# Fitting a Helical Minibinder to an Archaeal DNA Polymerase Subunit Beta

This site on an archaeal DNA polymerase subunit beta poses a problem of mixed chemistry. Leucines and tyrosines lie among acidic and basic side chains, across helices, loops and a strand. A binder must cover nonpolar surface while compensating the polar groups it removes from water.

The target, possibly a single domain of the protein, is: MVRRETLRKNFAFLEDRVLGILLYGSRVHESITSRSDNDICIVIGRRDPSLMQEIYEAVWRTIDVRGLNLDVKVFEELPLHIQVSIIHHHELLLSKNTSDLYEYFYMYRKRWKDQKHRQKLSKEEKQRLLRK

The starting 93-residue minibinder is: MLEELEKVYEEAREKFKDDPEALALFEEEYELAKKAVLEFIEEGKGSDSAYRKIMGFRKAFDEEAQSYSEERKMEFLQNAHQFWMRVFDLLEQ

Here is the predicted structure of the unmutated complex.
């Protein structure tokens, strides 16, 4: 298991380009089902496919991903239910402005709540139609 | 609800027991949080309003934590965030 200090040092070169970098998954949740010991999530702070690709390339070029047994994902490309899971269960490795990071997370939590609400209304509307 | 909130708080504060300054700051944040949660319950306001009020408090406390060493600051902010996520899970039940 790689020490958090080692992870922080390896990812420090990205600190000024991203909103935050997180450790999540089995290491944080004590789950034993992860493919890797170190699931890393990079939060850009906006949806930017160009920057996302640049960040993945920089990670592969700069960090021994295979040797450190890392699985690196960009937050913005993940499905909403995975994003919310990460928001609830993570360790913060790097963040230049943690308040901005957590305010950004609020947007995704709100989106998830709204999605669940719409699903409930659709279910209730369906039940109403069945009575007719 | 208040019993569950107190339990979540007690678990969260244990992480600060060896750092009296951080514990004091977190306890101050908790008292504001409890007040906001009670107002939300009593007035029937949406969770968005309570969340925004709480995030405003957190921003102020985050600023006070800026003088901590990087490791101490990150630990404080992470633990406080984890606490608030559990609080919002309670409110949404």
């Amino acid at each position: 298991m790689v020490r958090r200090e080692t992870l922080r040092k390896n990812f420090a070169f990205l600190e000024d380009r991203v909103l935050g970098i997180l450790l999540y998954g089995s290491r944080v949740h004590e789950s034993i089902t992860s493919r890797s010991d170190n699931d890393i999530c990079i939060v850009i702070g906006r949806r930017d496919p160009s920057l996302m690709q640049e960040i993945y390339e920089a990670v592969w070029r700069t960090i021994d991903v295979r040797g450190l047994n890392l699985d690196v994902k960009v937050f913005e490309e993940l499905p909403l239910h995975i994003q919310v899971s990460i928001i609830h269960h993570h360790e913060l490795l790097l963040s230049k402005n943690t308040s901005d990071l957590y305010e950004y997370f609020y947007m995704y939590r709100k989106r998830w709540k709204d999605q669940k609400h719409r699903q409930k209304l659709s279910k209730e509307e369906k039940q109403r139609l069945l009575r007719k | 609800m208040l019993e569950e909130l107190e339990k979540v708080y007690e678990e969260a504060r244990e992480k600060f027991k060896d750092d009296p300054e951080a514990l004091a700051l977190f306890e101050e944040e908790y008292e504001l949080a409890k007040k906001a949660v009670l107002e939300f319950i009593e007035e029937g306001k949406g969770s968005d309003s309570a969340y925004r009020k709480i995030m405003g408090f957190r921003k102020a406390f985050d600023e006070e934590a800026q003088s901590y060493s990087e490791e101490r600051k990150m630990e404080f902010l992470q633990n406080a965030h984890q606490f608030w996520m559990r609080v919002f899970d309670l409110l949404e039940q």

All structures and binding outcomes here come from computation, and none is measured. Each variant applies one or more swaps to the working design, the best binder so far.

## 1. Gln78→Val, Phe88→Leu and Glu92→Pro

With Gln78→Val, Phe88→Leu and Glu92→Pro in binder helix 4, predicted affinity is lower. Originally, Gln78 hydrogen-bonds to the backbone of target Leu92, while Phe88 rests against target Arg109 and Glu92 forms a salt bridge with it. The variant has no reliable bound structure. Lost polar groups or proline's strain on a helix could be responsible, and the starting design stays.

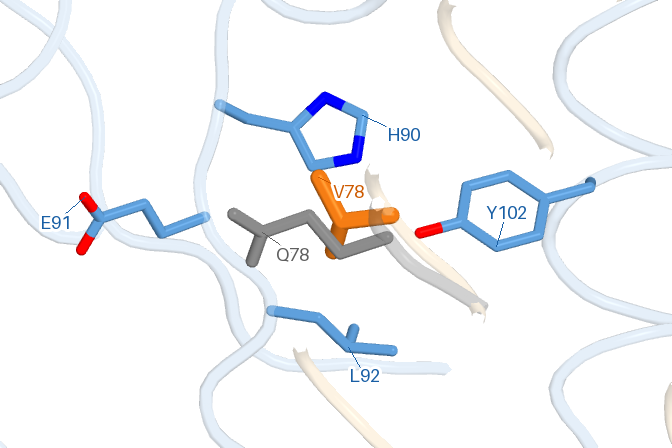
Gln78→Val beside target Glu91 and Leu92, with the old side chain gray, the new one orange and target residues blue. Only one of the repeated predictions is pictured each time, with dashes for its possible hydrogen bonds; the discussion ignores those that don't recur across predictions.

## 2. Met85→Asn

Met85→Asn in helix 4 leaves computed binding essentially unchanged. Methionine lies against target Ile87, His88 and Arg109; asparagine instead hydrogen-bonds to the Ile87 backbone and to Arg109. Binder Gln78 meanwhile loses its bond to the target backbone, so gains and losses may cancel. Methionine is retained.

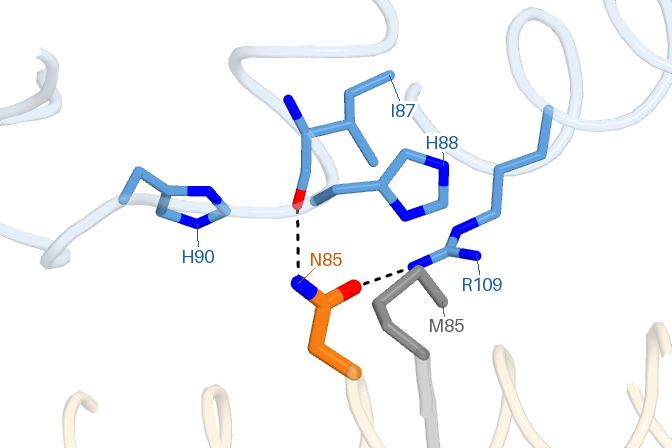
Met85→Asn among target Ile87, His88, His90 and Arg109.

## 3. Tyr51→Lys

The helix 3 swap Tyr51→Lys comes out behind in the prediction and is dropped. Tyrosine packs against target Tyr106, whereas lysine's placement is uncertain. A flexible cation is probably a poor substitute for a broad aromatic ring here.

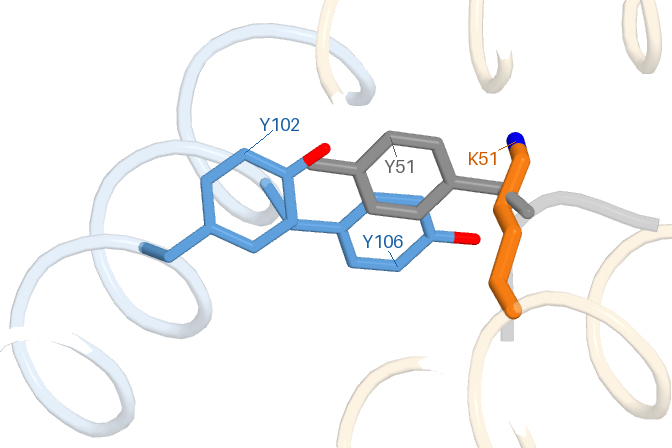
Tyr51→Lys with target Tyr102 and Tyr106.

## 4. Lys59→Asn

Computed binding goes down with Lys59→Asn, so lysine stays. This helix 3 residue only grazes target Ser99, and the variant yields no dependable pose. The contacts do not explain the loss.

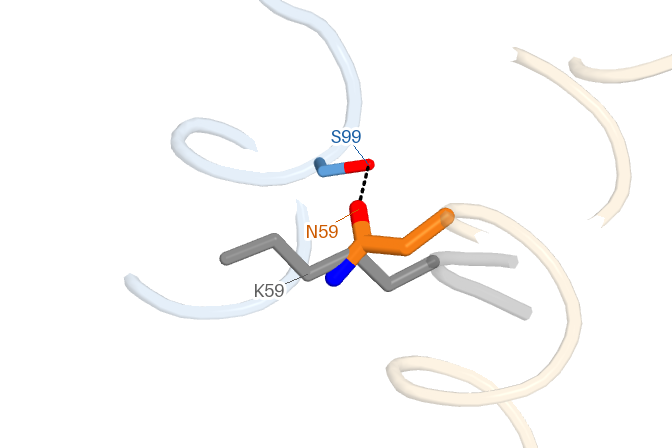
Lys59→Asn near target Ser99.

## 5. Tyr51→Leu, Met74→Phe and Asp89→Glu

Combining Tyr51→Leu, Met74→Phe and Asp89→Glu is inferior by the score. Besides removing the ring at 51, it alters helix 4, where Met74 meets target Leu92 and Leu94, and Asp89 engages target His88 and Arg109. Altered shapes may spoil these fits, but the complex is too uncertain to tell. None of the swaps is kept.

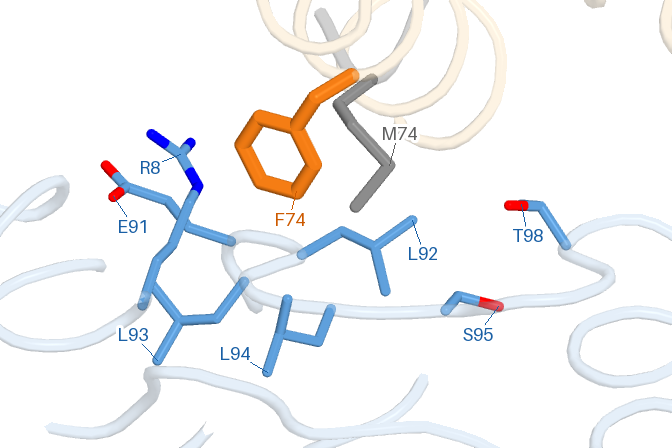
Met74→Phe near target Leu92, Leu93 and Leu94, with the variant laid onto the earlier design's pose.

## 6. Arg52→Ile, Met74→Val and Glu92→Met

Arg52→Ile, Met74→Val and Glu92→Met together lower predicted affinity and are discarded. Arg52 in helix 3 only brushes target Tyr106, but valine shortens the side chain facing the target leucines, and methionine removes a charge paired with target Arg109. With no trustworthy pose, the cause remains unresolved.

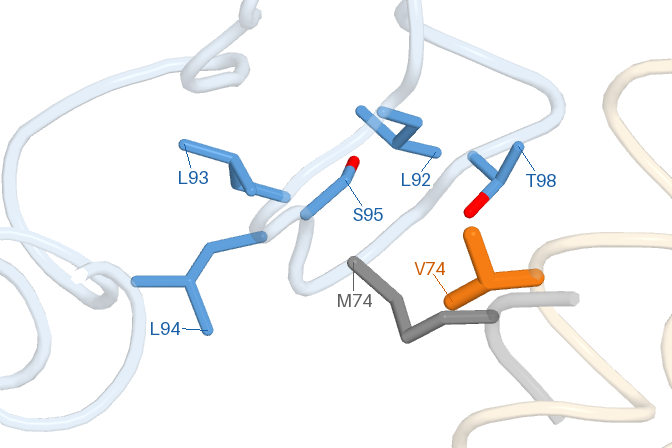
Met74→Val beside target Leu92, Leu93, Leu94, Ser95 and Thr98.

## 7. Lys53→Ile, Ile54→Ala and Phe88→Leu

With Lys53→Ile, Ile54→Ala and Phe88→Leu, predicted affinity is higher. Positions 53 and 54 in helix 3 make no persistent target contact before or after. Leu88 lacks the backbone hydrogen bond that Phe88 makes to target Arg109, but nestles against both Arg109 and Tyr106, while binder Leu77 gains contact with target Tyr102. Better nonpolar fit is plausible, though no swap can be credited alone. All three enter the working design.

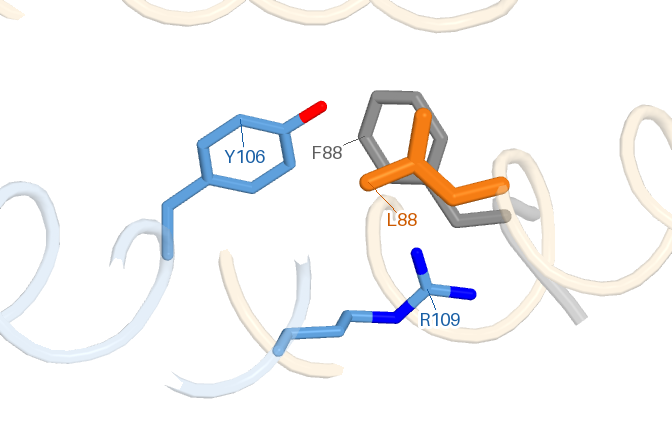
Phe88→Leu with target Tyr106 and Arg109.

## 8. His81→Gln

His81→Gln sends computed binding sharply down. From the middle of helix 4, histidine touches target Tyr102 and hydrogen-bonds to the backbone of target Ile87. Glutamine keeps the tyrosine contact but loses the bond, and binder Leu77 parts from Tyr102. The rigid ring, which is retained, may hold its polar atom in place better than a flexible amide does.

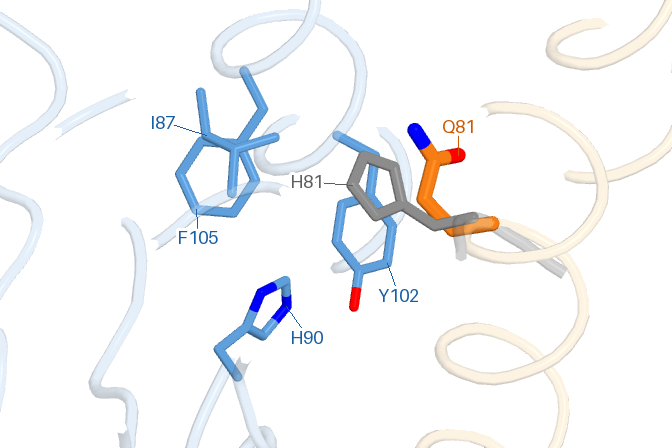
His81→Gln among target Ile87, His90, Tyr102 and Phe105.

## 9. Glu92→Arg

Glu92→Arg falls far behind in the prediction and is rejected. Near the end of helix 4, glutamate now forms salt bridges with target Arg109 and Lys113. The variant cannot be placed reliably, but reversing the charge probably turns attraction into repulsion.

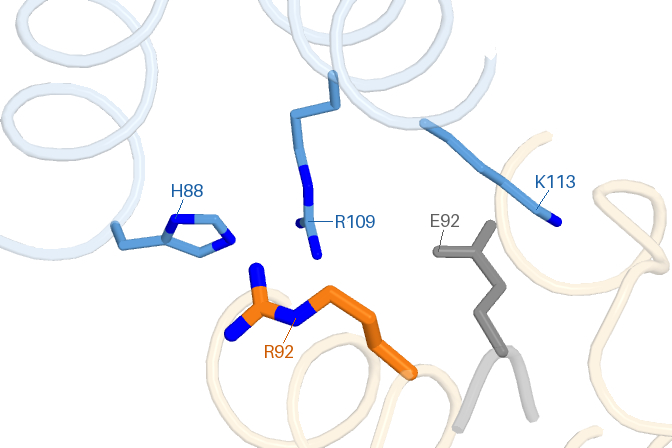
Glu92→Arg near target His88, Arg109 and Lys113.

## 10. Glu92→Pro

Predicted affinity is lower with Glu92→Pro alone. Proline makes no lasting target contact, so the salt bridges vanish, as does the hydrogen bond from binder Ser47 to target Lys113. Removing the negative charge appears costly, though less so than reversing it. Glutamate stays.

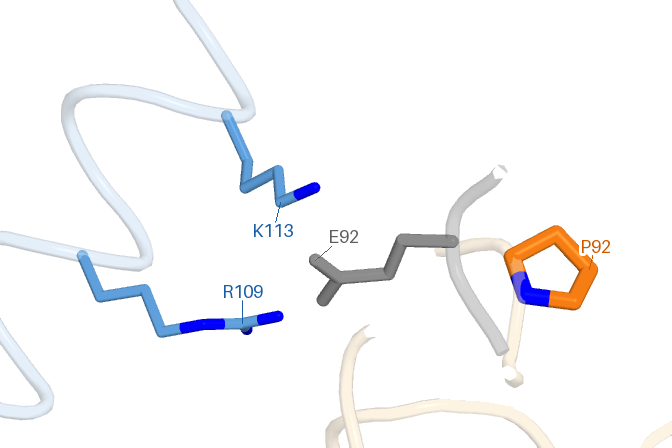
Glu92→Pro beside target Arg109 and Lys113.

## 11. Ser47→Asn, Gln78→Ile and Glu92→Arg

The variant carrying Ser47→Asn, Gln78→Ile and Glu92→Arg is greatly inferior by the score and is set aside. It replaces a helix 3 partner of target Lys113 and the amide that bonds to the target Leu92 backbone. No credible pose emerges, and the charge reversal, already very costly alone, could account for the result.

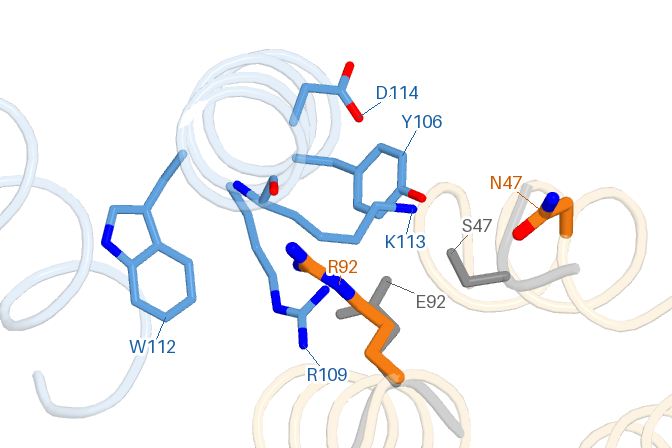
Glu92→Arg and Ser47→Asn near target Arg109, Trp112 and Lys113, with the variant superimposed on the earlier design's pose.

## 12. Gln78→Lys, His81→Phe and Leu88→Ala

Computed binding goes down when Gln78→Lys, His81→Phe and Leu88→Ala are combined. Lys78 leans on target His90 and Tyr102, and Phe81 on target Ile87, Tyr102 and Phe105, but neither preserves its predecessor's bond to the target backbone. Ala88 loses target Tyr106 and scarcely reaches Arg109. The new packing apparently fails to repay these losses, and the working design stands.

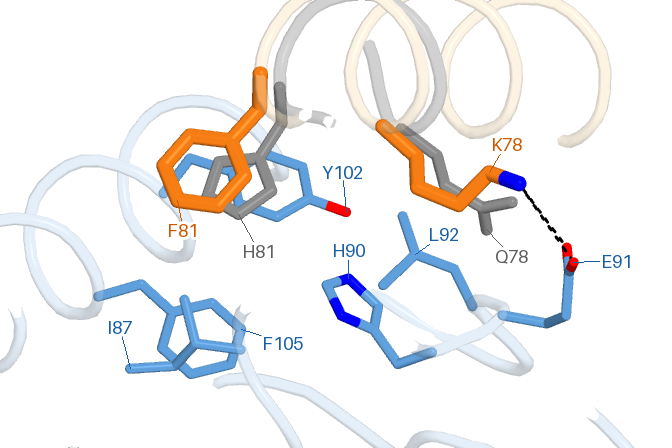
His81→Phe and Gln78→Lys among target Ile87, His90, Leu92, Tyr102 and Phe105.

## 13. Met55→Asp

Met55→Asp in helix 3 comes out ahead in the prediction and is carried forward. Methionine rests on target Glu103, and aspartate puts a like charge beside it, which does not explain a gain. The benefit may be indirect: binder Arg58 now contacts target Tyr102, and binder His81 reaches target Phe105 and Tyr106.

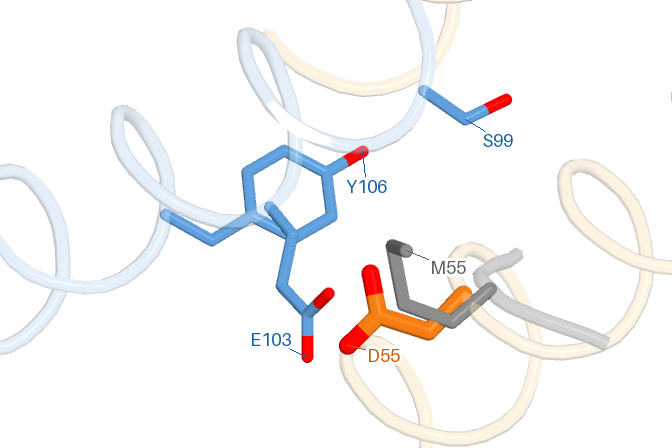
Met55→Asp with target Ser99, Glu103 and Tyr106.

## 14. Gln78→Lys

On its own, Gln78→Lys gives much lower predicted affinity. Lysine abandons the hydrogen bond to the target Leu92 backbone and only skims target His90 and Tyr102; binder Asp48 also loses a salt bridge to target Lys113. A neutral amide seems better matched to the strand's backbone, and glutamine is kept.

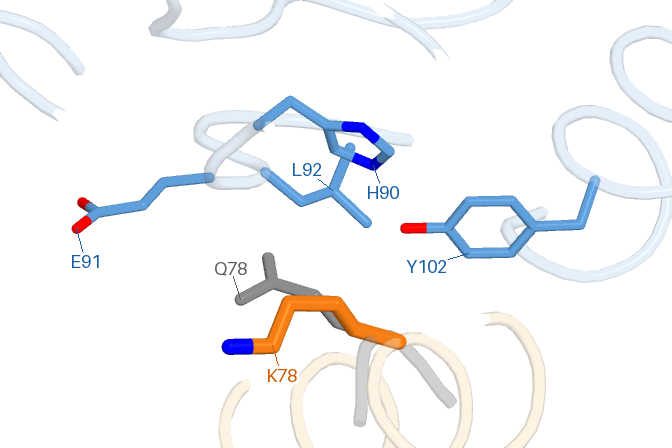
Gln78→Lys beside target His90, Glu91, Leu92 and Tyr102.

## 15. Arg58→Met

With Arg58→Met in helix 3, computed binding goes up greatly. Arginine bonds to the backbone of target Ser99 and presses against Ser99, Tyr102 and Glu103, whereas methionine makes only glancing contact. Elsewhere, binder Tyr51 gains a hydrogen bond to the target Tyr102 backbone and binder Asp48 bonds to target Tyr106, although both surrender some contacts with basic residues. Removing arginine may let the helix settle more favorably. Met58 joins the working design.

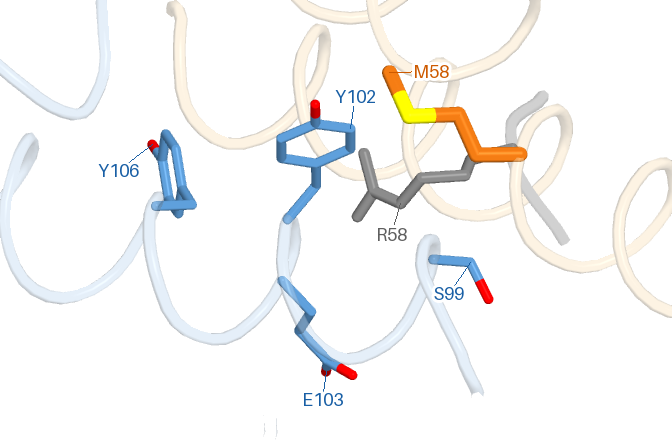
Arg58→Met near target Ser99, Tyr102, Glu103 and Tyr106.

## 16. Asp62→Tyr

Asp62→Tyr is far inferior by the score and is not adopted. From helix 3, aspartate hydrogen-bonds to the backbone of target Thr98 and Ser99 and to the serine side chain. Tyrosine merely lies against Ser99. These residues begin a target helix, whose exposed backbone NH groups probably need a well-placed acceptor.

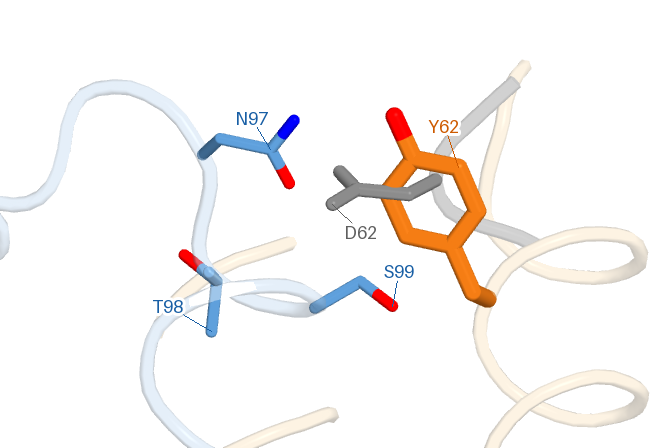
Asp62→Tyr with target Asn97, Thr98 and Ser99.

## 17. Asp62→Gln

Asp62→Gln comes out about level in the prediction, so aspartate remains. Glutamine loses the bond to the target Ser99 side chain, but preserves those to the Thr98 and Ser99 backbone and touches target Asn97. Accepting these backbone hydrogen bonds seems to matter more than carrying a charge.

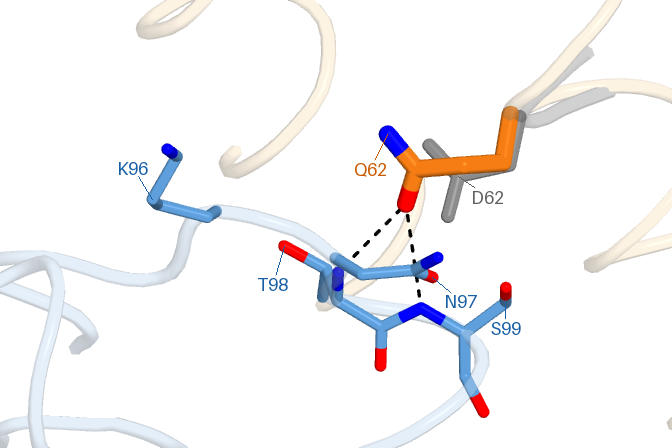
Asp62→Gln with target Lys96, Asn97, Thr98 and Ser99.

## What the target asks of a binder

The best design overall carries Lys53→Ile, Ile54→Ala, Met55→Asp, Arg58→Met and Phe88→Leu. Its interface is confidently modelled, and its predicted affinity is far higher than the starting design's.

Its sequence is: MLEELEKVYEEAREKFKDDPEALALFEEEYELAKKAVLEFIEEGKGSDSAYRIADGFMKAFDEEAQSYSEERKMEFLQNAHQFWMRVLDLLEQ

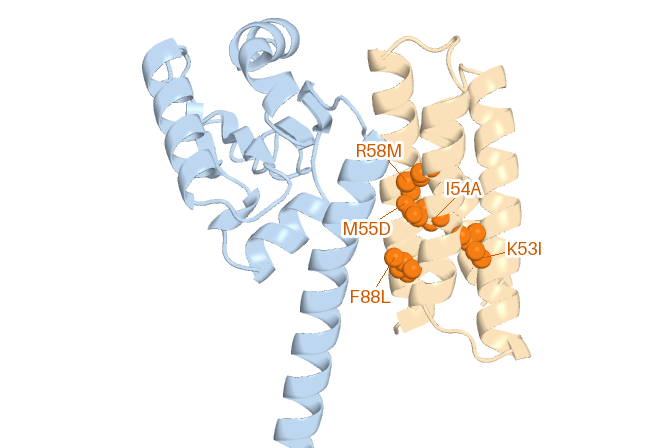
The final complex, with the target pale blue, the binder pale orange and side chains that differ from the start as orange spheres.

The predictions favor a pair of helices that supply hydrogen-bond partners to the target backbone: glutamine at binder position 78, histidine at 81, and an acceptor such as aspartate or glutamine at 62. They also favor an acid at 92, which joins binder Asp89 at the target's basic patch, and tyrosine at 51 against target Tyr106. Binder Met74 and Leu88 provide nonpolar packing, although neither position is tested alone, while 85 accepts methionine or asparagine. Aspartate at 55 and methionine at 58 are preferred, perhaps through their effects on neighboring contacts.

The same predictions argue against a positive charge or proline at 92, lysine at 51 or 78, asparagine at 59, glutamine at 81 and tyrosine at 62. On this surface, added packing appears to be a poor exchange for hydrogen bonds to the backbone of target Ile87, Leu92 and Thr98.